# Thioredoxin 1 and a Nanobody: A Study of One Interface

The target is thioredoxin 1 from Clostridiaceae; the sequence shown may be one domain of it.

Target sequence, numbered from its first residue: MLELNKDNFEAEVVQSEKPVFVDFWGDKCEICKELMPGVHGLEEKYADKIKFASLNIGAARRLAISQRVLGLPTMIIYKGGEKVATITPDKISSLDDVENFIKGFCDTL

Starting nanobody, the first parent sequence, numbered sequentially along the chain: QVQLVESGGGLVQAGGSLRLSCAASGFTVGNVSTAWYRQAPGKEREWVAAISFIDDSTKYADSVKGRFTISRDNAKNTVYLQMNSLKPEDTAVYYCYVRASGDYWGQGTQVTVSA

Every structure and every binding outcome described here is computed by a structure prediction model; none has been measured in an assay.

## 1. F53L

F53L: predicted to be a worse binder than the parent sequence. Phe53 sits in CDR2 of the nanobody, where its aromatic ring rests against a nonpolar patch of the target formed by Ile57, Val69, Leu70, Gly71 and Leu72. With leucine, the model gives no placement it trusts, so the new contacts are unknown. Leucine is also hydrophobic, but it is smaller and lacks the flat ring, and probably fills this broad patch less completely. Phe53 stays.

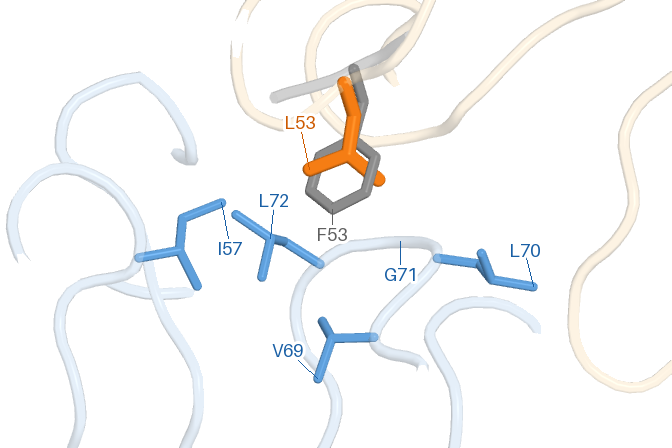
F53L in close-up, with the old side chain in gray, the new one in orange, and target residues Ile57, Val69, Leu70, Gly71 and Leu72 in blue. Dashes in these pictures mark polar contacts in a single prediction; the text counts only contacts that most of the models share.

## 2. S101E

Once S101E is introduced, the nanobody is predicted to become a weaker binder. Ser101, in CDR3, is a small residue with several roles in the parent sequence. Its backbone hydrogen-bonds to the target's Thr88 and Asp90, its side chain adds a hydrogen bond to Asp90, and it lies against Lys91. The glutamate version has no reliable predicted pose. A likely difficulty is charge: glutamate places a second negative group near Asp90, and the neighboring Lys91 does not appear to make up for it. The serine is kept.

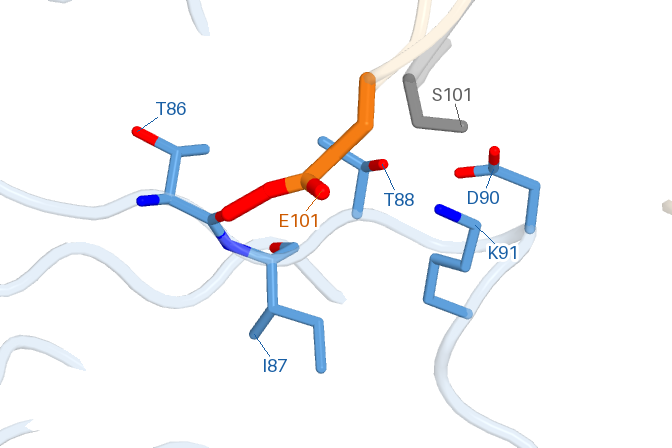
S101E in close-up, with target residues Thr86, Ile87, Thr88, Asp90 and Lys91.

## 3. F53H

With F53H, the nanobody is predicted to hold the target far less firmly. This round returns to CDR2 and the same patch of Ile57, Val69, Leu70, Gly71 and Leu72. Histidine keeps an aromatic ring, but a smaller and more polar one, and the model cannot place the variant with confidence. The probable cost is polarity: a ring that favors water gains little by being buried against nonpolar side chains. The parent sequence is unchanged.

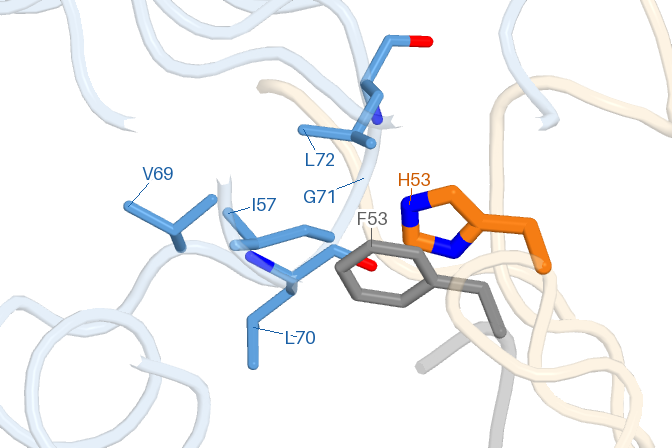
F53H in close-up, with target residues Ile57, Val69, Leu70, Gly71 and Leu72.

## 4. F53T

From what the model says, F53T likely diminishes binding, and by a wide margin. Threonine is small and carries a hydroxyl group, so it offers the target's nonpolar patch much less surface than Phe53 does. Again no dependable pose emerges, and the contacts that replace the old ones cannot be read. The loss of both bulk and hydrophobic character is a reasonable explanation. Phe53 remains in the parent sequence.

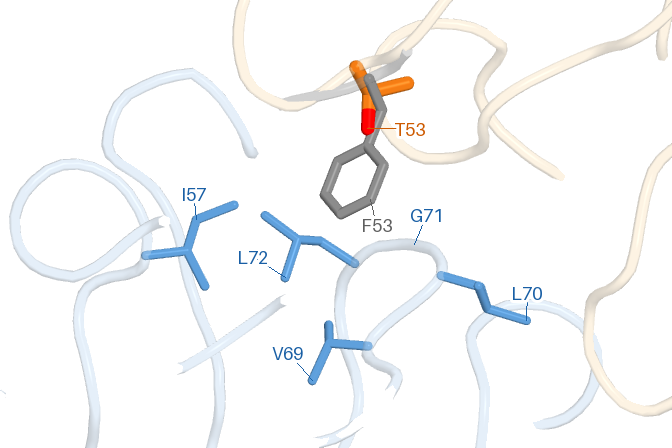
F53T in close-up, the variant laid onto the earlier design's pose, with target residues Ile57, Val69, Leu70, Gly71 and Leu72.

## 5. A100H

Change: A100H. Predicted effect on the nanobody's hold on the target: much looser. Ala100 is in CDR3, beside Ser101, and its small methyl group touches the target's Asp90. Histidine might seem a fair partner for an acidic residue, but the model finds no trustworthy arrangement for it. The larger, polar ring may fit poorly in the space that alanine occupies, though without a pose this remains a guess. Ala100 is retained.

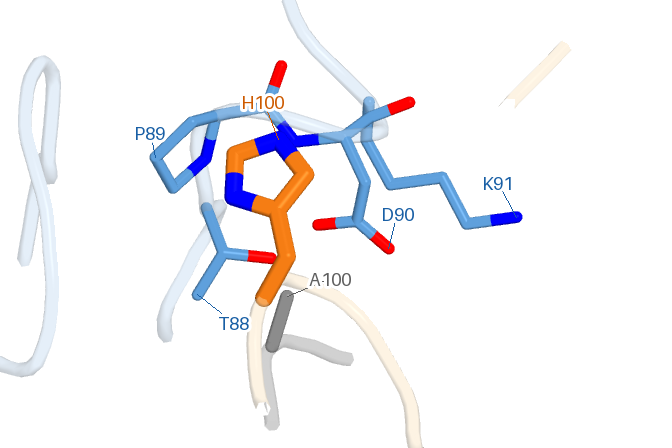
A100H in close-up, the variant laid onto the earlier design's pose, with target residues Thr88, Pro89, Asp90 and Lys91.

## 6. V32F

Following V32F, the nanobody is predicted to bind the target more weakly. Val32 belongs to CDR1 and makes nonpolar contact with the target's Gly71 and Pro89. Phenylalanine is hydrophobic too, so loss of greasy character cannot be the problem. Size is the more plausible one: a rigid aromatic ring may be too bulky for this spot. The prediction offers no confident pose to test that idea, and valine is kept.

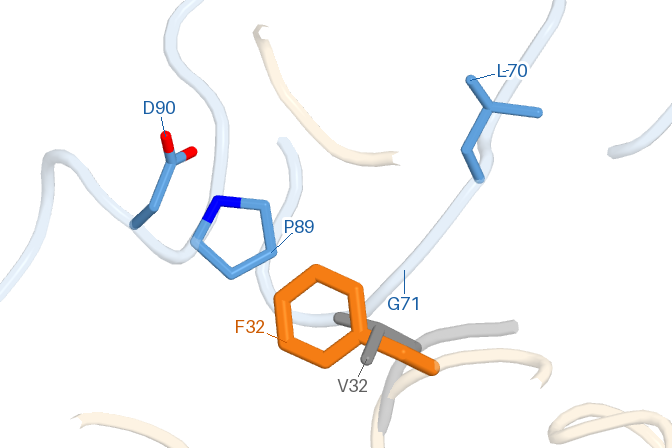
V32F in close-up, with target residues Leu70, Gly71, Pro89 and Asp90.

## 7. V32Y

V32Y: predicted to be a worse binder than the parent sequence. Tyrosine brings the same bulky ring to position 32 in CDR1, now with a hydroxyl group at its tip. The old contacts with the target's Gly71 and Pro89 cannot be compared with new ones, because this variant's pose is also uncertain. As with phenylalanine, the ring's size is the likeliest obstacle, and the added hydroxyl brings no evident benefit. Val32 is still in place.

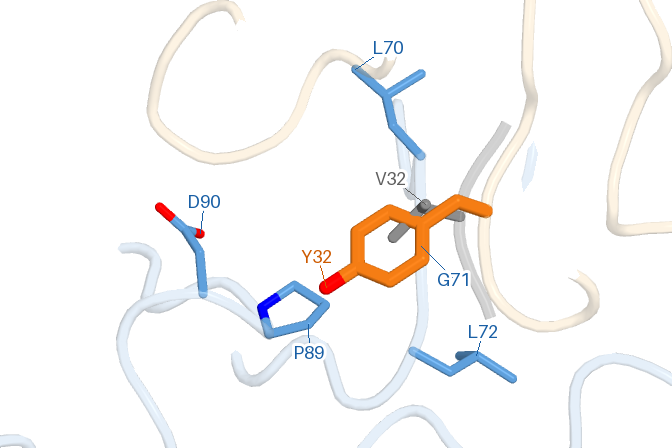
V32Y in close-up, with target residues Leu70, Gly71, Leu72, Pro89 and Asp90.

## 8. V32I

Once V32I is introduced, the nanobody is predicted to become a tighter binder. Isoleucine is valine with one more carbon, a small increase in hydrophobic surface without a ring. In the model, Ile32 rests on the target's Pro89, while the earlier contact with Gly71 is no longer seen. The contact list therefore gets shorter even as the prediction improves, and the contacts alone do not account for the gain. The extra nonpolar surface may contribute. V32I is carried forward, and the parent sequence now has Ile32.

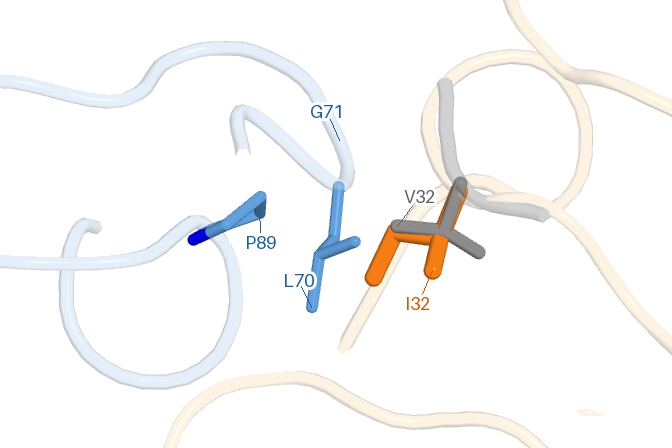
V32I in close-up, with target residues Leu70, Gly71 and Pro89.

## 9. N31G

With N31G, the nanobody is predicted to hold the target far less firmly. Asn31, next to Ile32 in CDR1, does two things: its side chain lies against the target's Cys29 and Leu72, and its backbone pairs with the backbone of Leu72 through hydrogen bonding. Glycine keeps the backbone pairing but has no side chain to make the other contacts. In CDR3, Ser101 loses its backbone hydrogen bond to Thr88, and Tyr104 no longer packs against Asp90. Glycine's flexibility may loosen the loop as well. Asn31 is kept.

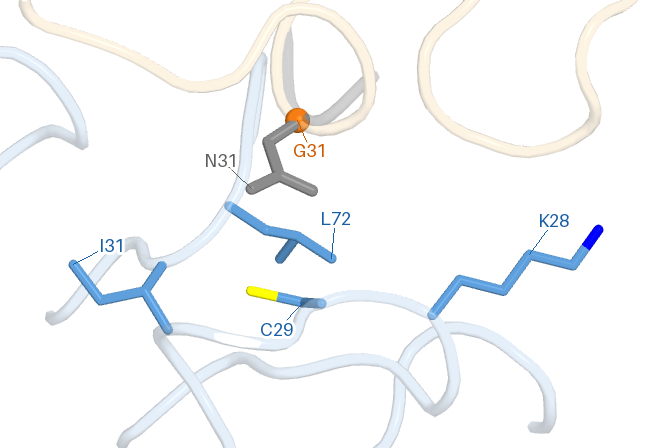
N31G in close-up, with target residues Lys28, Cys29, Ile31 and Leu72.

## 10. S33Y

From what the model says, S33Y likely diminishes binding. In the current parent sequence, Ser33 of CDR1 makes only marginal contact with the target's Leu70. Tyr33 forms a backbone-to-backbone hydrogen bond with that residue, which looks like an improvement, yet the large side chain itself gains no listed contact. Meanwhile Tyr104 in CDR3 loses its packing on Asp90. Accommodating the bulky residue may disturb the rest of the interface. Ser33 stays.

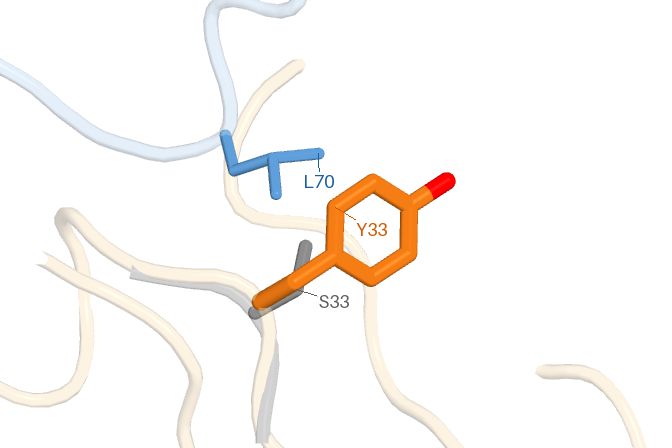
S33Y in close-up, with target residue Leu70.

## 11. N31Y

Change: N31Y. Predicted effect on the nanobody's hold on the target: neither tighter nor looser. Tyr31 keeps the backbone pairing with the target's Leu72 but gives up side-chain packing there. In return it packs on Lys28 and Cys29, and its side chain hydrogen-bonds to the backbone of Lys28. Elsewhere, Ile32 moves its contact from Pro89 to Gly71, Ser33 gains a backbone hydrogen bond with Leu70, and the nanobody's Asp56 loses a salt bridge with Lys28. Gains and losses seem roughly to cancel. The substitution is not carried forward.

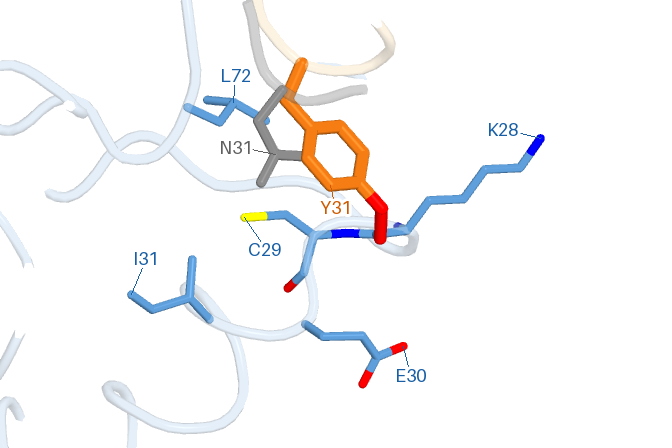
N31Y in close-up, with target residues Lys28, Cys29, Glu30, Ile31 and Leu72.

## 12. R99Y

Following R99Y, the nanobody is predicted to bind the target more weakly. Arg99, in CDR3, packs on the target's Leu70, and Tyr99 does the same. Around it, Ile32 gains contact with Gly71 and Ser33 gains a backbone hydrogen bond with Leu70, while Asn31 loses Cys29 and Asp56 loses its salt bridge with Lys28. This mixed picture does not clearly explain the result. The arginine's positive charge is gone, but no listed contact shows that it matters. Arg99 is retained.

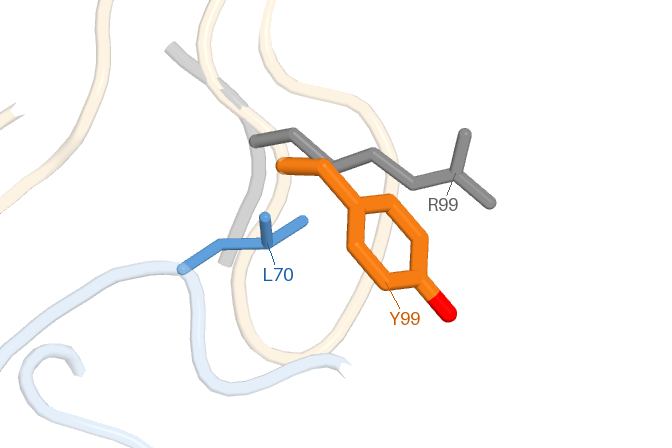
R99Y in close-up, with target residue Leu70.

## 13. Y104E

Y104E: predicted to be a far worse binder than the parent sequence. Tyr104, in CDR3, both hydrogen-bonds to the target's Asp90 and packs against it. Glutamate removes the aromatic ring and puts a negative charge where the target already has one. Repulsion between the two acids is the natural inference, though the model supplies no confident pose that would show it. Tyr104 stays.

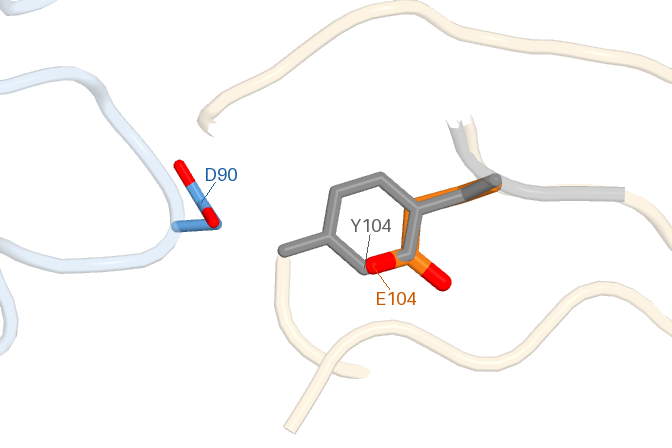
Y104E in close-up, with target residue Asp90.

## 14. A100M

Once A100M is introduced, the nanobody is predicted to become a much tighter binder. Where Ala100 touches only the target's Asp90, Met100 reaches both Pro89 and Asp90. Ile32, nearby in the interface, also gains contact with Gly71, while the salt bridge between Asp56 and the target's Lys28 is lost. Methionine is long, flexible and nonpolar, so it can probably cover more of the surface around Pro89 than alanine can, without the polarity of histidine. A100M is carried forward; the parent sequence now has Ile32 and Met100.

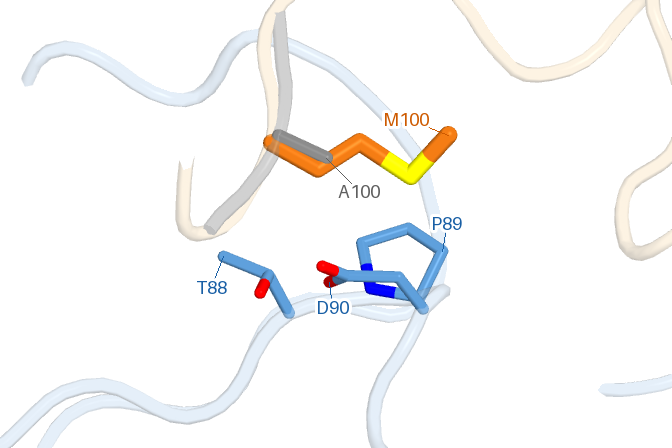
A100M in close-up, with target residues Thr88, Pro89 and Asp90.

## 15. N31Y

With N31Y, tried again now that Met100 is present, the nanobody is predicted to hold the target less firmly. Tyr31 appears well connected: its side chain hydrogen-bonds to the backbones of the target's Lys28 and Glu30 and packs on Lys28, Cys29 and Leu72, and the backbone pairing with Leu72 survives. The only listed loss is the contact between the nanobody's framework residue Val2 and Asp90. That seems a small price, so the contacts do not explain the outcome. Asn31 remains.

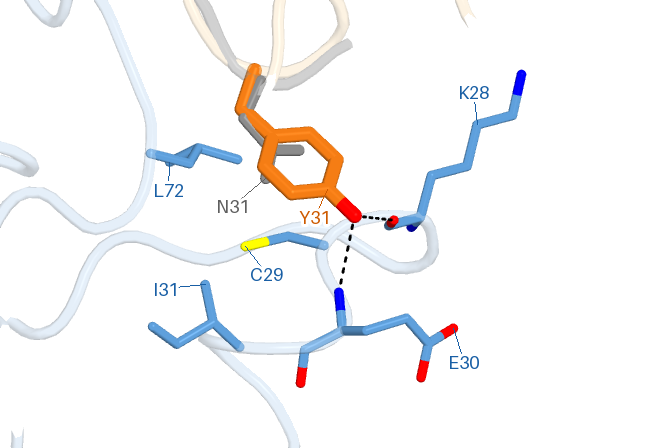
N31Y, in the sequence containing Met100, in close-up with target residues Lys28, Cys29, Glu30, Ile31 and Leu72.

## 16. D56Y

From what the model says, D56Y likely diminishes binding. Asp56, in CDR2, lies at the margin of the interface, just within reach of the target's Lys28, and Tyr56 comes no closer. The neighboring Asp55 gains packing and a salt bridge with Arg61, yet this does not rescue the prediction. One possible reason is the loss of a negative charge that would suit the positively charged Lys28 even at a distance. Asp56 is kept.

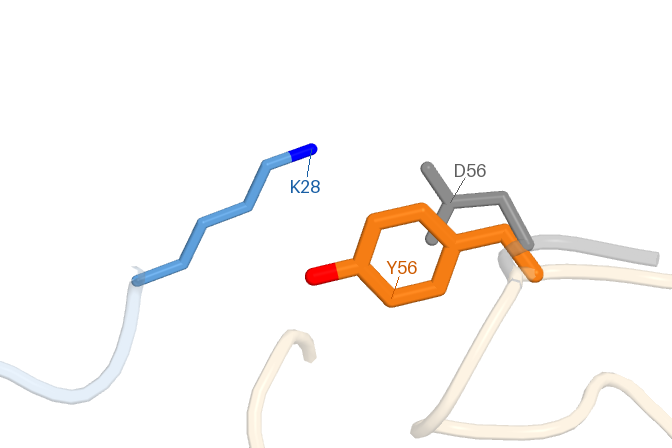
D56Y in close-up, with target residue Lys28.

## 17. I32M

Change: I32M. Predicted effect on the nanobody's hold on the target: tighter. Met32 keeps the contacts that Ile32 makes with the target's Gly71 and Pro89, and Ile54 in CDR2 gains contact with Ala64. Methionine is unbranched and more flexible than isoleucine, which may help it settle against this surface while staying nonpolar. I32M is carried forward.

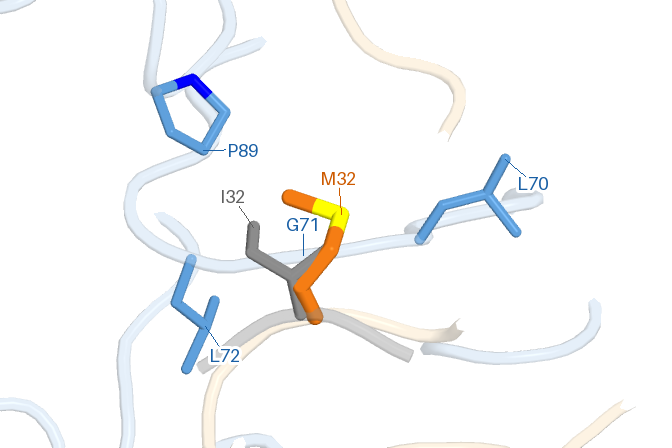
I32M in close-up, with target residues Leu70, Gly71, Leu72 and Pro89.

## The Resulting Sequence

The best design differs from the starting nanobody at two positions, with methionine replacing Val32 and Ala100. It is predicted to bind far better than the start, and its modelled interface is confident.

Final nanobody: QVQLVESGGGLVQAGGSLRLSCAASGFTVGNMSTAWYRQAPGKEREWVAAISFIDDSTKYADSVKGRFTISRDNAKNTVYLQMNSLKPEDTAVYYCYVRMSGDYWGQGTQVTVSA

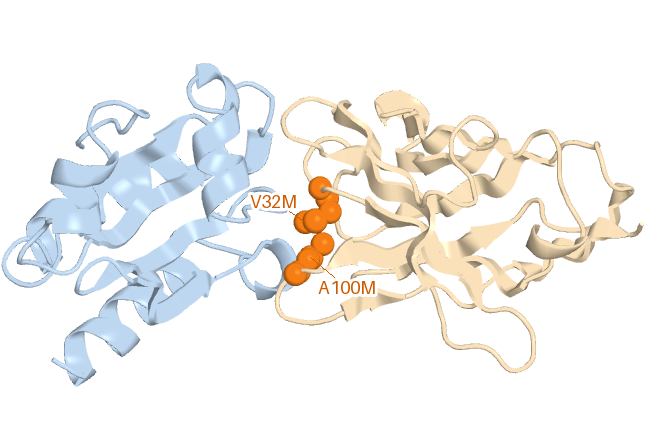
The whole final complex, with the target in pale blue, the nanobody in pale orange, and the side chains that differ from the start as orange spheres.

## What This Target Wants from a Binder

The predictions favor a nonpolar core with a polar edge. At the core, position 53 calls for phenylalanine against Ile57, Val69, Leu70, Gly71 and Leu72; leucine, histidine and threonine all fare worse. Positions 32 and 100 favor flexible, nonpolar side chains near Pro89. At 32, isoleucine improves on valine and methionine on isoleucine, whereas phenylalanine and tyrosine, tried only in place of valine, do worse. At 100, methionine is strongly preferred to alanine, and histidine is strongly disfavored.

At the edge, Asp90 is best met by neutral hydrogen-bonding residues, Ser101 and Tyr104. Glutamate at either position is predicted to weaken binding, so added negative charge here is best avoided.

Other positions call for restraint. Position 31 needs a side chain, since glycine does badly; asparagine is the safer choice, as tyrosine is neutral in one parent sequence and worse in another. Ser33, Arg99 and Asp56 are each preferred to tyrosine, the only alternative tried, and for Arg99 the reason is unclear. Finally, a longer list of contacts does not guarantee a better prediction: Tyr31 gains contacts beside Met100 and still falls behind.